Sequence edits to a minibinder against an alphaproteobacterial short chain dehydrogenase

A lone tryptophan, carried on a loop near the end of the chain, marks the site studied on this short chain dehydrogenase from Alphaproteobacteria. The site consists mostly of loops that mix aromatic, polar and charged side chains. All structures and effects on binding were estimated by computation, and none was measured.

Target sequence: MKTILITGAAKRIGESIVRSLAVDGHNILIHYNNSENEAKKLQNYLKNKKIASSIYKSNLENEKDIETLLEKINSDYGNKLDTIINCASTFGLDSAKNVNSKSFDKHMSTNLLAPIILSKYLANNCVRTRDNNIINIIDQRVLRLNPSYFSYSISKYGLWGATKMMAQEYSPYVRVNGIAPGPIIANTDQSEADFDKEASNTPLGHKPDIYDISNAIKFILSTKSVTGQIIAIDSGQHLSWETPDFVPAKKIDK

Starting binder, 86 residues: MKKKSSVKQFMGHVLPHGDKWLLSLNAIFKEDDDEFMYEANLIFDKKEDAEKALKDSEEYVEKNKKNLSLKKFRKYLRKLRKKYGL

Backbone model:
């Protein structure tokens, strides 16, 4: 049994990870920022299945809010936290020509600095004889860049670099790995014809399955020889020889 | 129920693509409380045509952004391709 903090856990990819890991009987710490109703629904779902869970509100842009979050987690769980899944993310468009400090800092704070601070907490407070894990949800875009996603891509590329460096520094006590999802469509209103077209836009000929992210997480958690890695869950999209005319729509977590 | 769809952000680039020109169009759509991104890529023989198409798309999105769904935007993109013989 693991005690797992999942950031951005109330919706989309984060929620799917929570539901998948709960089946394995883990203790789930659900972080959210604005999705309180969804977080409470998810906690009630886990409670009805007799699975231990807690919910935590925090704005990961704000370092004081992160400190308050960690104080509460420490008060509630002490050194029992052994796994962090950094899934919370912010997303916006900008370019090198129009970048501004507000947009840049928002991406750096939420997508890069917050995972680093949370990872530092785990490394400093974990039980060193356990298999402790940090898993960073990155983005396949770090493997195939687009100039319209400038600040976002820099933040995720930096998180990939941080993943490798933290894996070096926190060994042998904490394993640090990344998952780079491609476009995943859950709860879509797309027609069957539109779906078939978008599925053909990847080398494997199908869109990534959201449950494959959870399967990759379970692989990392069960495989103690894995550290410092990134696993792309994008049906090979980062390997495409040509830029596709249409990239499948990707729902953005809030 | 009727969902309201709008464009929160839109950005395009005209980029070199071998001997041709790539128009990369990127949008964040907002539907109720959900946001999602969409990317479209159009290949032009001439830079001038790609630049005209970028301006066309910027004007179209600005005019319609308060009530623009992904479905409507895809229809627009098909018309844009046809206009430029793509």
């Amino acid at each position: 049994m693991k005690t797992i903090l999942i950031t951005g856990a109330a919706k989309r990819i984060g929620e799917s990870i929570v539901r998948s890991l709960a089946v394995d009987g883990h203790n789930i710490l659900i972080h959210y920022n604005n999705s309180e109703n969804e977080a409470k629904k998810l906690q009630n779902y886990l409670k009805n299945k007799k699975i231990a869970s807690s919910i935590y509100k925090s704005n990961l842009e704000n370092e004081k809010d992160i400190e308050t979050l960690l104080e509460k987690i420490n008060s509630d769980y002490g050194n029992k936290l052994d796994t962090i899944i950094n899934c919370a993310s912010t997303f916006g468009l900008d370019s090198a020509k129009n970048v501004n400090s507000k947009s840049f800092d928002k991406h750096m704070s939420t997508n890069l600095l917050a995972p680093i601070i949370l990872s530092k907490y785990l490394a400093n407070n974990c039980v060193r004889t356990r298999d402790n894990n940090i898993i960073n949800i990155i983005d396949q875009r770090v493997l195939r860049l687009n100039p319209s996603y400038f600040s976002y891509s820099i933040s995720k590329y930096g998180l990939w670099g941080a993943t490798k460096m933290m894996a070096q520094e926190y060994s042998p006590y904490v394993r640090v790995n990344g998952i780079a999802p491609g476009p995943i469509i859950a709860n879509t209103d797309q027609s069957e014809a539109d779906f078939d077209k978008e599925a053909s836009n990847t080398p494997l000929g199908h869109k990534p399955d959201i449950y494959d992210i959870s399967n990759a997480i379970k692989f990392i958690l069960s495989t103690k020889s894995v550290t410092g890695q990134i696993i792309a869950i994008d049906s090979g999209q980062h390997l495409s020889w040509e830029t596709p005319d249409f990239v499948p729509a990707k729902k953005i977590d809030k | 129920m009727k969902k309201k769809s709008s464009v929160k952000q839109f950005m395009g680039h005209v980029l070199p693509h071998g001997d041709k020109w790539l128009l990369s169009l990127n949008a964040i759509f907002k539907e109720d409380d959900d946001e999602f991104m969409y990317e479209a890529n159009l290949i032009f023989d001439k830079k001038e045509d790609a630049e005209k198409a970028l301006k066309d798309s910027e004007e179209y999105v600005e005019k319609n952004k308060k009530n623009l769904s992904l479905k409507k935007f895809r229809k627009y993109l098909r018309k844009l391709r046809k206009k430029y013989g793509l």

The binder initially met the target through three strands and its second helix. Each round edited the parent sequence, meaning the best design so far, and was compared with it.

In round 1, E to N at position 35 and E to M at position 39 gave binding expected to be on par with the parent's. Both lay in strand 3. Position 35 traded its backbone pairing with target I252 for packing on target F91. M39 gave up a salt bridge to target R141 and rested against target T243. The new packing may have offset the losses, and the parent was retained.

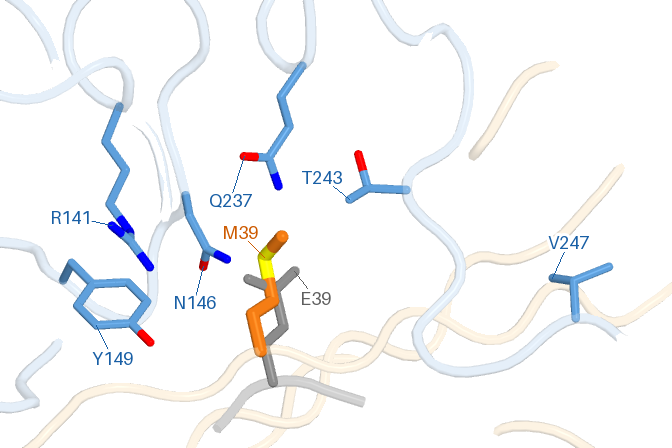
E to M at position 39 near target R141 and T243, with the old side chain gray, the new one orange and target residues blue. Here and below, any dashes link polar atoms that lie close in one sampled model; the description keeps to bonds found in a majority of the models.

In round 2, the sequence containing N to Q at position 26 and Y to S at position 38 bound with essentially unchanged predicted tightness. In strand 2, N26 had hydrogen bonded to target N146, S148 and Y149, whereas the longer Q26 kept only the bond to S148. S38 lost the tyrosine's packing on target F246 and A249. A new hydrogen bond from binder E39 to target Y149 perhaps compensated. Neither edit was kept.

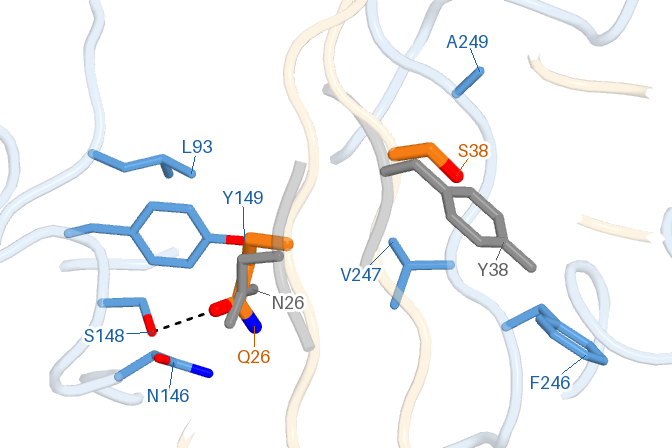
N to Q at position 26 and Y to S at position 38, with target N146, S148, Y149 and F246.

Round 3 combined D to E at position 33 with L to F at position 77, and computed binding was about the same. In a loop, D33 had grazed target K11, while E33 made a backbone hydrogen bond to target K254. In helix 2, F77 extended the leucine's contact with target F246 to D245. The parent stayed in place.

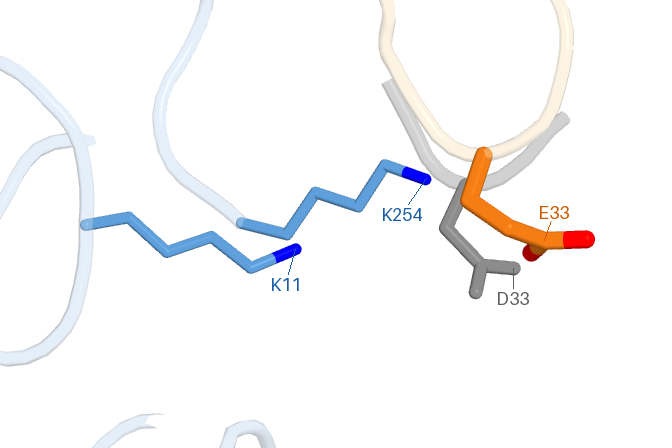
D to E at position 33, with target K11 and K254.

Following H to K at position 17 and S to T at position 24 in round 4, the target was predicted to be bound far better. H17, in strand 1, had lacked a steady contact, but K17 packed on target W241, as a lysine's long aliphatic stem can. In strand 2, a marginal contact with target N146 became a hydrogen bond from T24, and threonine also generally suits strands. The pose shifted, bringing binder L22 onto target W241 and binder M37 onto target Y152. The gain could not be assigned to either edit alone, and both entered the parent sequence.

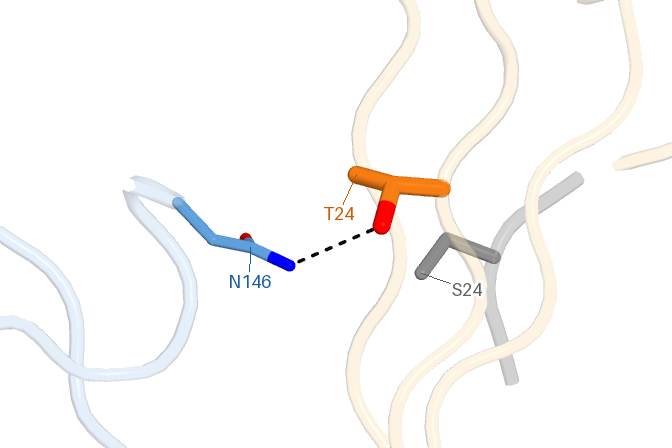
S to T at position 24, with target N146.

For the round 5 variant, D to S at position 34 and E to F at position 39, binding was expected to be weaker. In the new parent, binder D34 formed a salt bridge with target K11, and binder E39 bridged target R141 and R144 while hydrogen bonding to N146. S34 made no steady contact, and F39 only packed on target Q237. Removing both carboxylates from basic partners was the likely cost, and the variant was dropped.

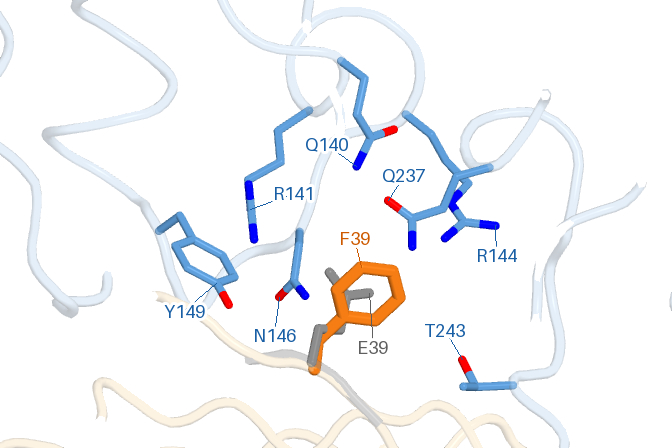
E to F at position 39, with target R141, R144, N146 and Q237.

In round 6, the sequence containing E to R at position 39 and R to K at position 74 bound far more loosely in the prediction. No reliable pose emerged, so new contacts could not be read. An arginine facing target R141 and R144 would plausibly be repelled, although shortening binder R74, the helix 2 partner of target E198, may also have mattered. Both edits were discarded.

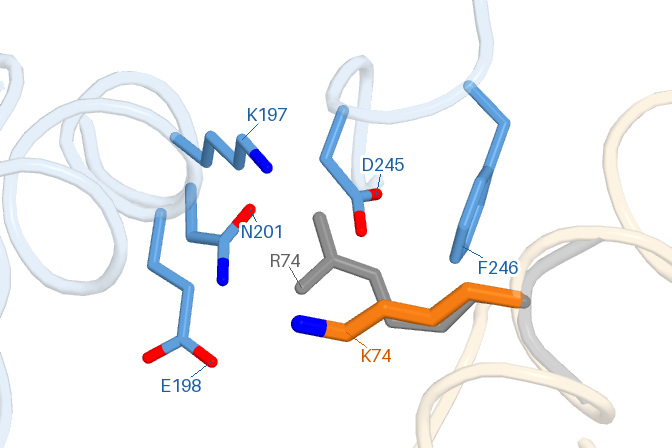
R to K at position 74, laid onto the parent's pose, with target E198.

For E to L at position 39 and R to M at position 81, round 7 returned weaker computed binding. L39 abandoned the target arginines for target P244 and backbone bonds with D245 and F246. In helix 2, M81 exchanged a salt bridge to target E242 for packing on F246 and P248. The pose moved, and binder N41 left target W241. The new contacts apparently did not repay the lost charge pairs, so the parent stood.

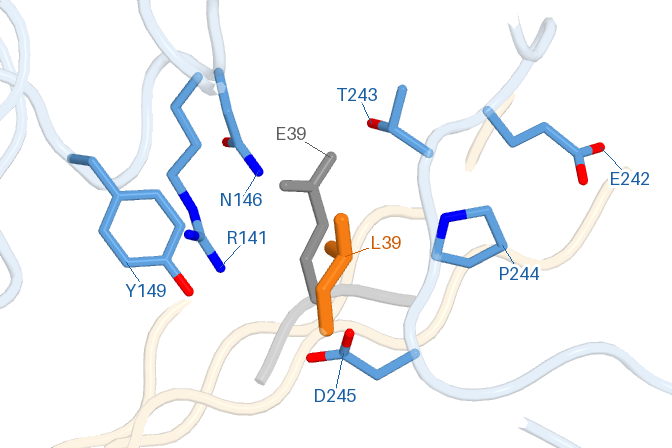
E to L at position 39, with target R141, P244 and D245.

After E to I at position 35 and R to F at position 78 in round 8, predicted binding was far worse. I35 packed on target F91 as the glutamate had. R78, in helix 2, had lain against target F246, but F78 only brushed A249. Binder L22 and N41 also lost target W241, suggesting a disturbance beyond the edited positions. The pair was set aside.

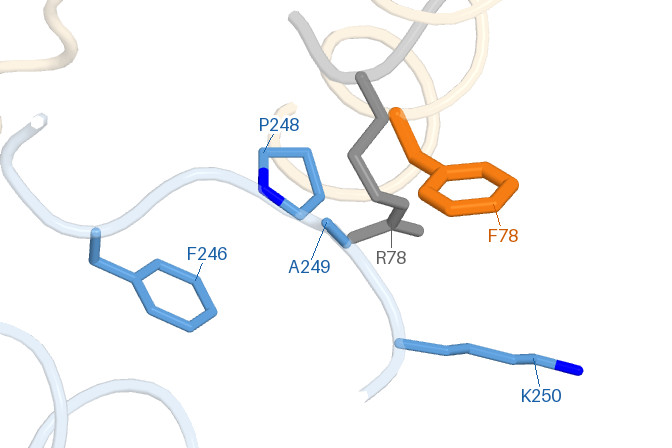
R to F at position 78, with target F246 and A249.

In round 9, H to F at position 13 with N to Y at position 41 was expected to bind far more weakly. F13, in strand 1, still packed on target P147 and S148 but could not make the histidine's hydrogen bond to S148. The bulkier Y41, in strand 3, left target W241 and hydrogen bonded to N146. The pose shifted, undoing the contacts that binder K17, L22 and T24 had gained in round 4, which may explain the size of the loss. Neither edit was retained.

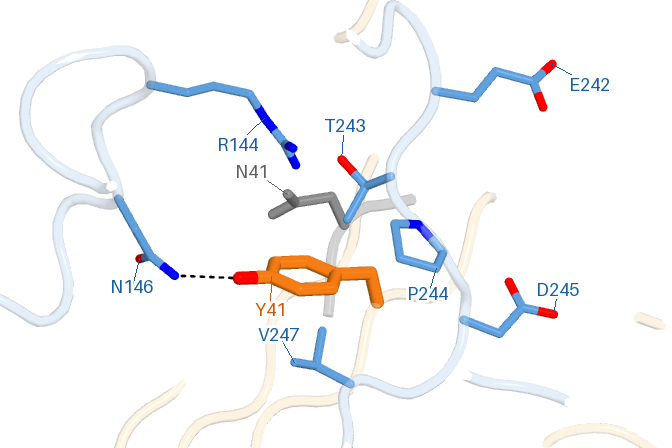
N to Y at position 41, with target N146, T243, D245 and V247.

The round 10 sequence, containing E to K at position 35 and F to M at position 36, bound about as tightly as the parent in the model. Despite the reversed charge and a shifted pose, K35 still packed on target F91, suggesting that this contact relied on the side chain's stem. Position 36 was peripheral before and after. The parent was unchanged.

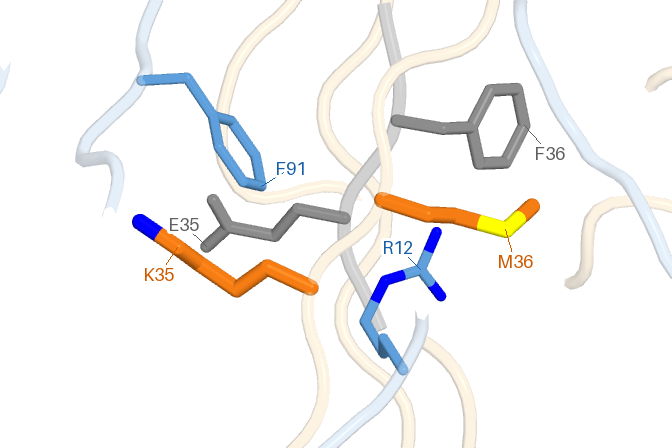
E to K at position 35 and F to M at position 36, with target R12 and F91.

With L to F at position 15 and L to P at position 86, round 11 gave far weaker computed binding. L15, in strand 1, had packed on target P147, while the terminal L86 had scarcely reached target P248. The variant could not be placed with confidence. Crowding of P147 by the larger ring was one possible cause, but the proline was not excluded. Both edits were dropped.

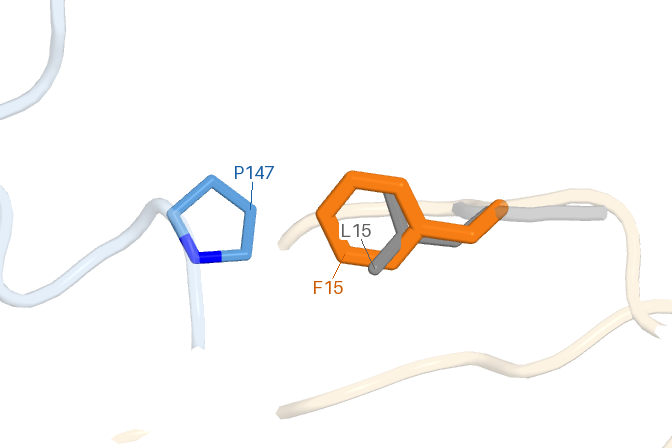
L to F at position 15, laid onto the parent's pose, with target P147.

Following E to V at position 35 and F to Y at position 36 in round 12, the target was predicted to be bound less well. V35 kept the packing on target F91 and added a backbone hydrogen bond to target R12, which Y36 touched lightly. Binder R78 lost target F246, but the local contacts offered little explanation. The parent was kept.

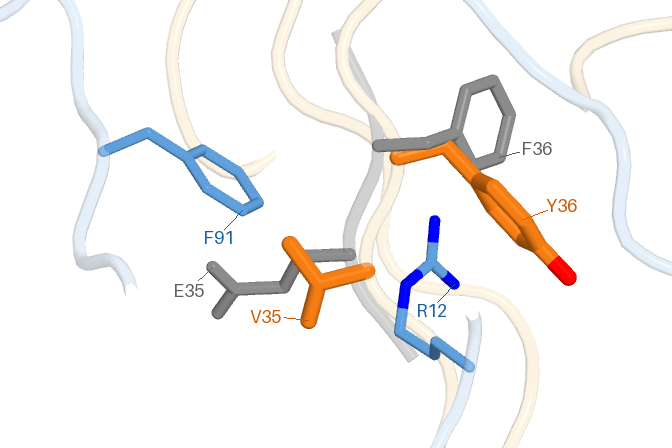
E to V at position 35 and F to Y at position 36, with target R12 and F91.

For the round 13 variant, S to A at position 5 and L to M at position 68, binding was expected to be stronger. Neither position, in strand 1 and a loop respectively, contacted the target steadily before or after. Binder Q9 gained packing on target G92, while binder N41 lost its backbone bonds to target T243. These contacts did not clearly explain the gain, which may have arisen within the binder's own fold. This variant became the parent sequence.

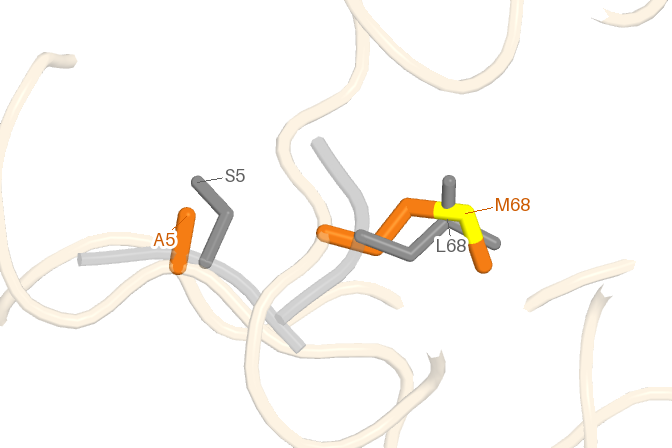
S to A at position 5 and L to M at position 68, with no target residue close enough to draw.

In round 14, the sequence containing Y to L at position 38 and R to L at position 81 bound more loosely in the prediction. Position 38 remained marginal, and L81 added target P248 to the arginine's contact with F246. Elsewhere, binder E35, M37 and R74 lost their packing on target F91, Y152 and E198, respectively, which perhaps outweighed that addition. The edits were not carried forward.

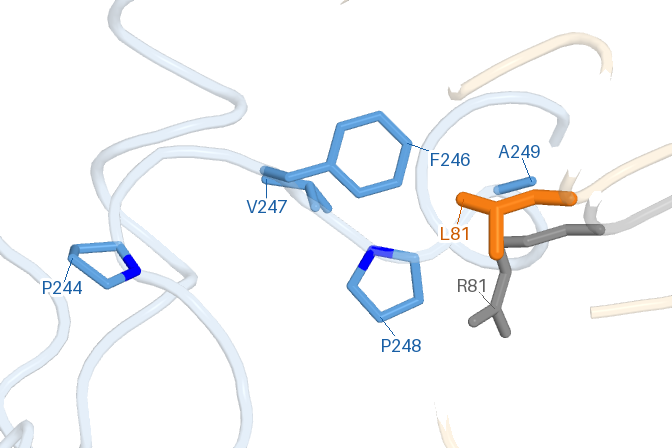
R to L at position 81, with target F246 and P248.

Round 15 paired F to W at position 10 with E to Y at position 39, and computed binding was far weaker. Either ring at position 10 only skimmed target L93. Y39 hydrogen bonded to target Q237 and packed on T243 but could not replace the salt bridges to R141 and R144. Binder R74 also lost its bridge to target E198. The missing charge pairs were the probable cause, and the parent remained.

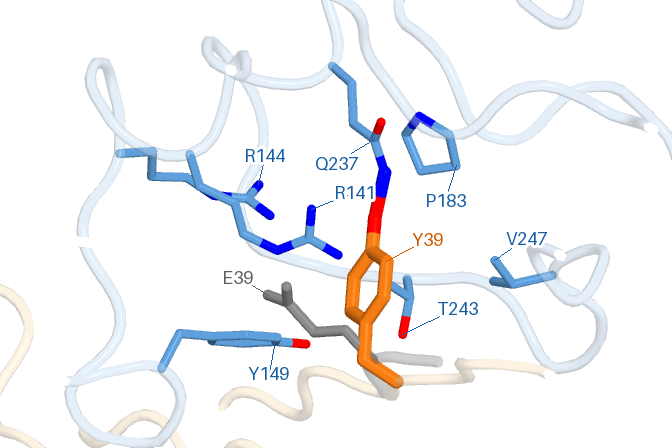
E to Y at position 39, with target R141, R144, Q237 and T243.

After H to Y at position 13 and L to F at position 77 in round 16, predicted binding was worse. Like F13 earlier, Y13 kept the packing on target P147 and S148 but lost the hydrogen bond. F77 reached target T243, where the leucine had no steady partner. Since F77 had appeared in a neutral pair in round 3, position 13 was the likelier cause, although that parent differed. Neither edit was kept.

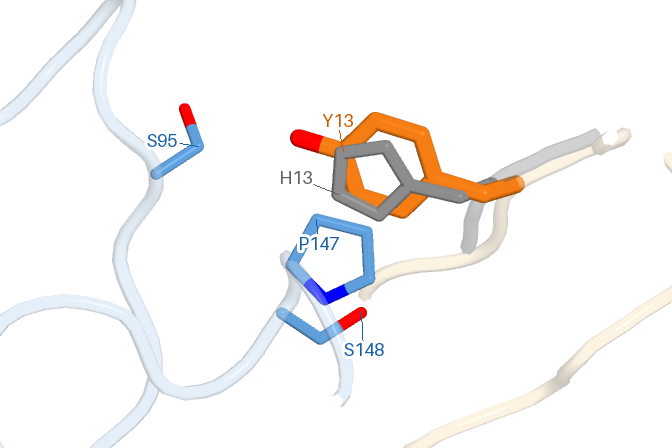
H to Y at position 13, with target S95, P147 and S148.

In round 17, E to L at position 39 with L to R at position 77 was expected to bind far more weakly. L39 lost both salt bridges and made only glancing contact with target R144 and N146. Position 77 had no steady partner either way. Binder L22 and T24 came away from target W241 and N146, suggesting that the glutamate had helped hold neighboring contacts in place. The variant was discarded.

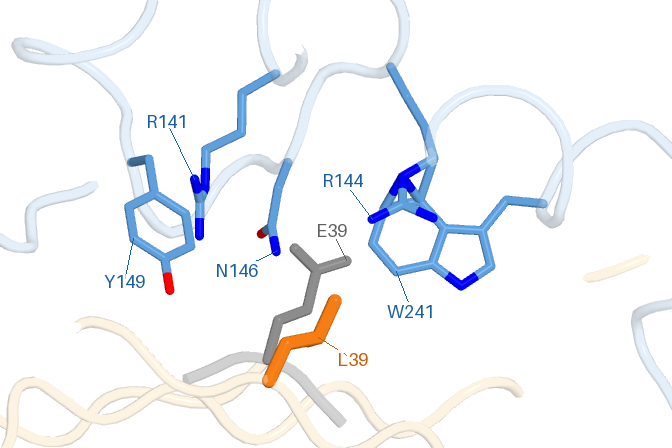
E to L at position 39, with target R141, R144 and N146.

In round 18, the sequence containing K to H at position 17 and E to D at position 35 bound more loosely in the model. H17 still packed on target W241 and D35 on target F91, although binder N41 lost W241. The shorter side chains may have covered these rings less well, but the contacts did not separate the two edits. The parent was retained.

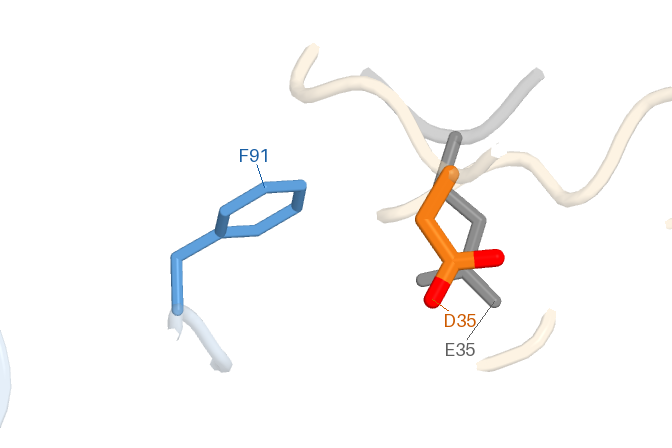
E to D at position 35, with target F91.

The best design was that of round 13, which carried A5, K17, T24 and M68. It had a confidently modelled interface and was predicted to bind far better than the starting binder.

Final sequence: MKKKASVKQFMGHVLPKGDKWLLTLNAIFKEDDDEFMYEANLIFDKKEDAEKALKDSEEYVEKNKKNMSLKKFRKYLRKLRKKYGL

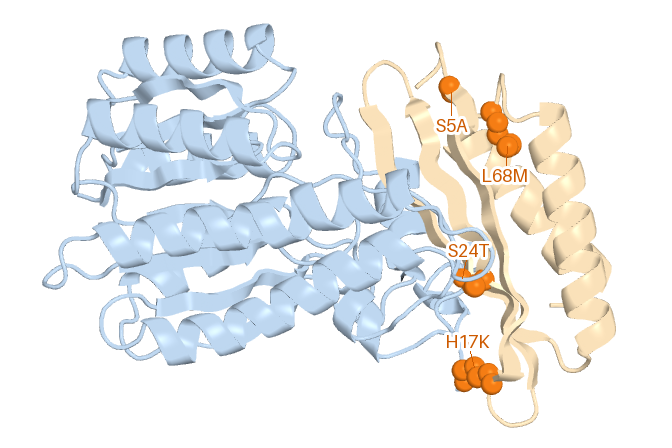
The final complex, with the target pale blue, the binder pale orange and side chains that differ from the start as orange spheres.

Overall, the predictions favored a binder that packed K17, L22 and N41 around target W241 and offered small polar groups to the target's N146 to Y149 loop, through H13, T24 and N26. They also favored a carboxylate at position 39, facing target R141 and R144. Its replacement was tolerated in the starting pose, but every variant lacking it after round 4 fared worse, always alongside a second edit. Binder Q9, M11, I28 and M37 covered target F91 to S95, binder L15 rested on target P147, and binder R74 paired with target E198. Position 35 accepted a long side chain of either charge against target F91.

The predictions argued against losing or reversing the charge at position 39 and, less certainly because edits were paired, against larger aromatic side chains at positions 13, 15, 41 and 78. Added hydrophobic contact was generally not favored when it displaced an existing salt bridge or hydrogen bond.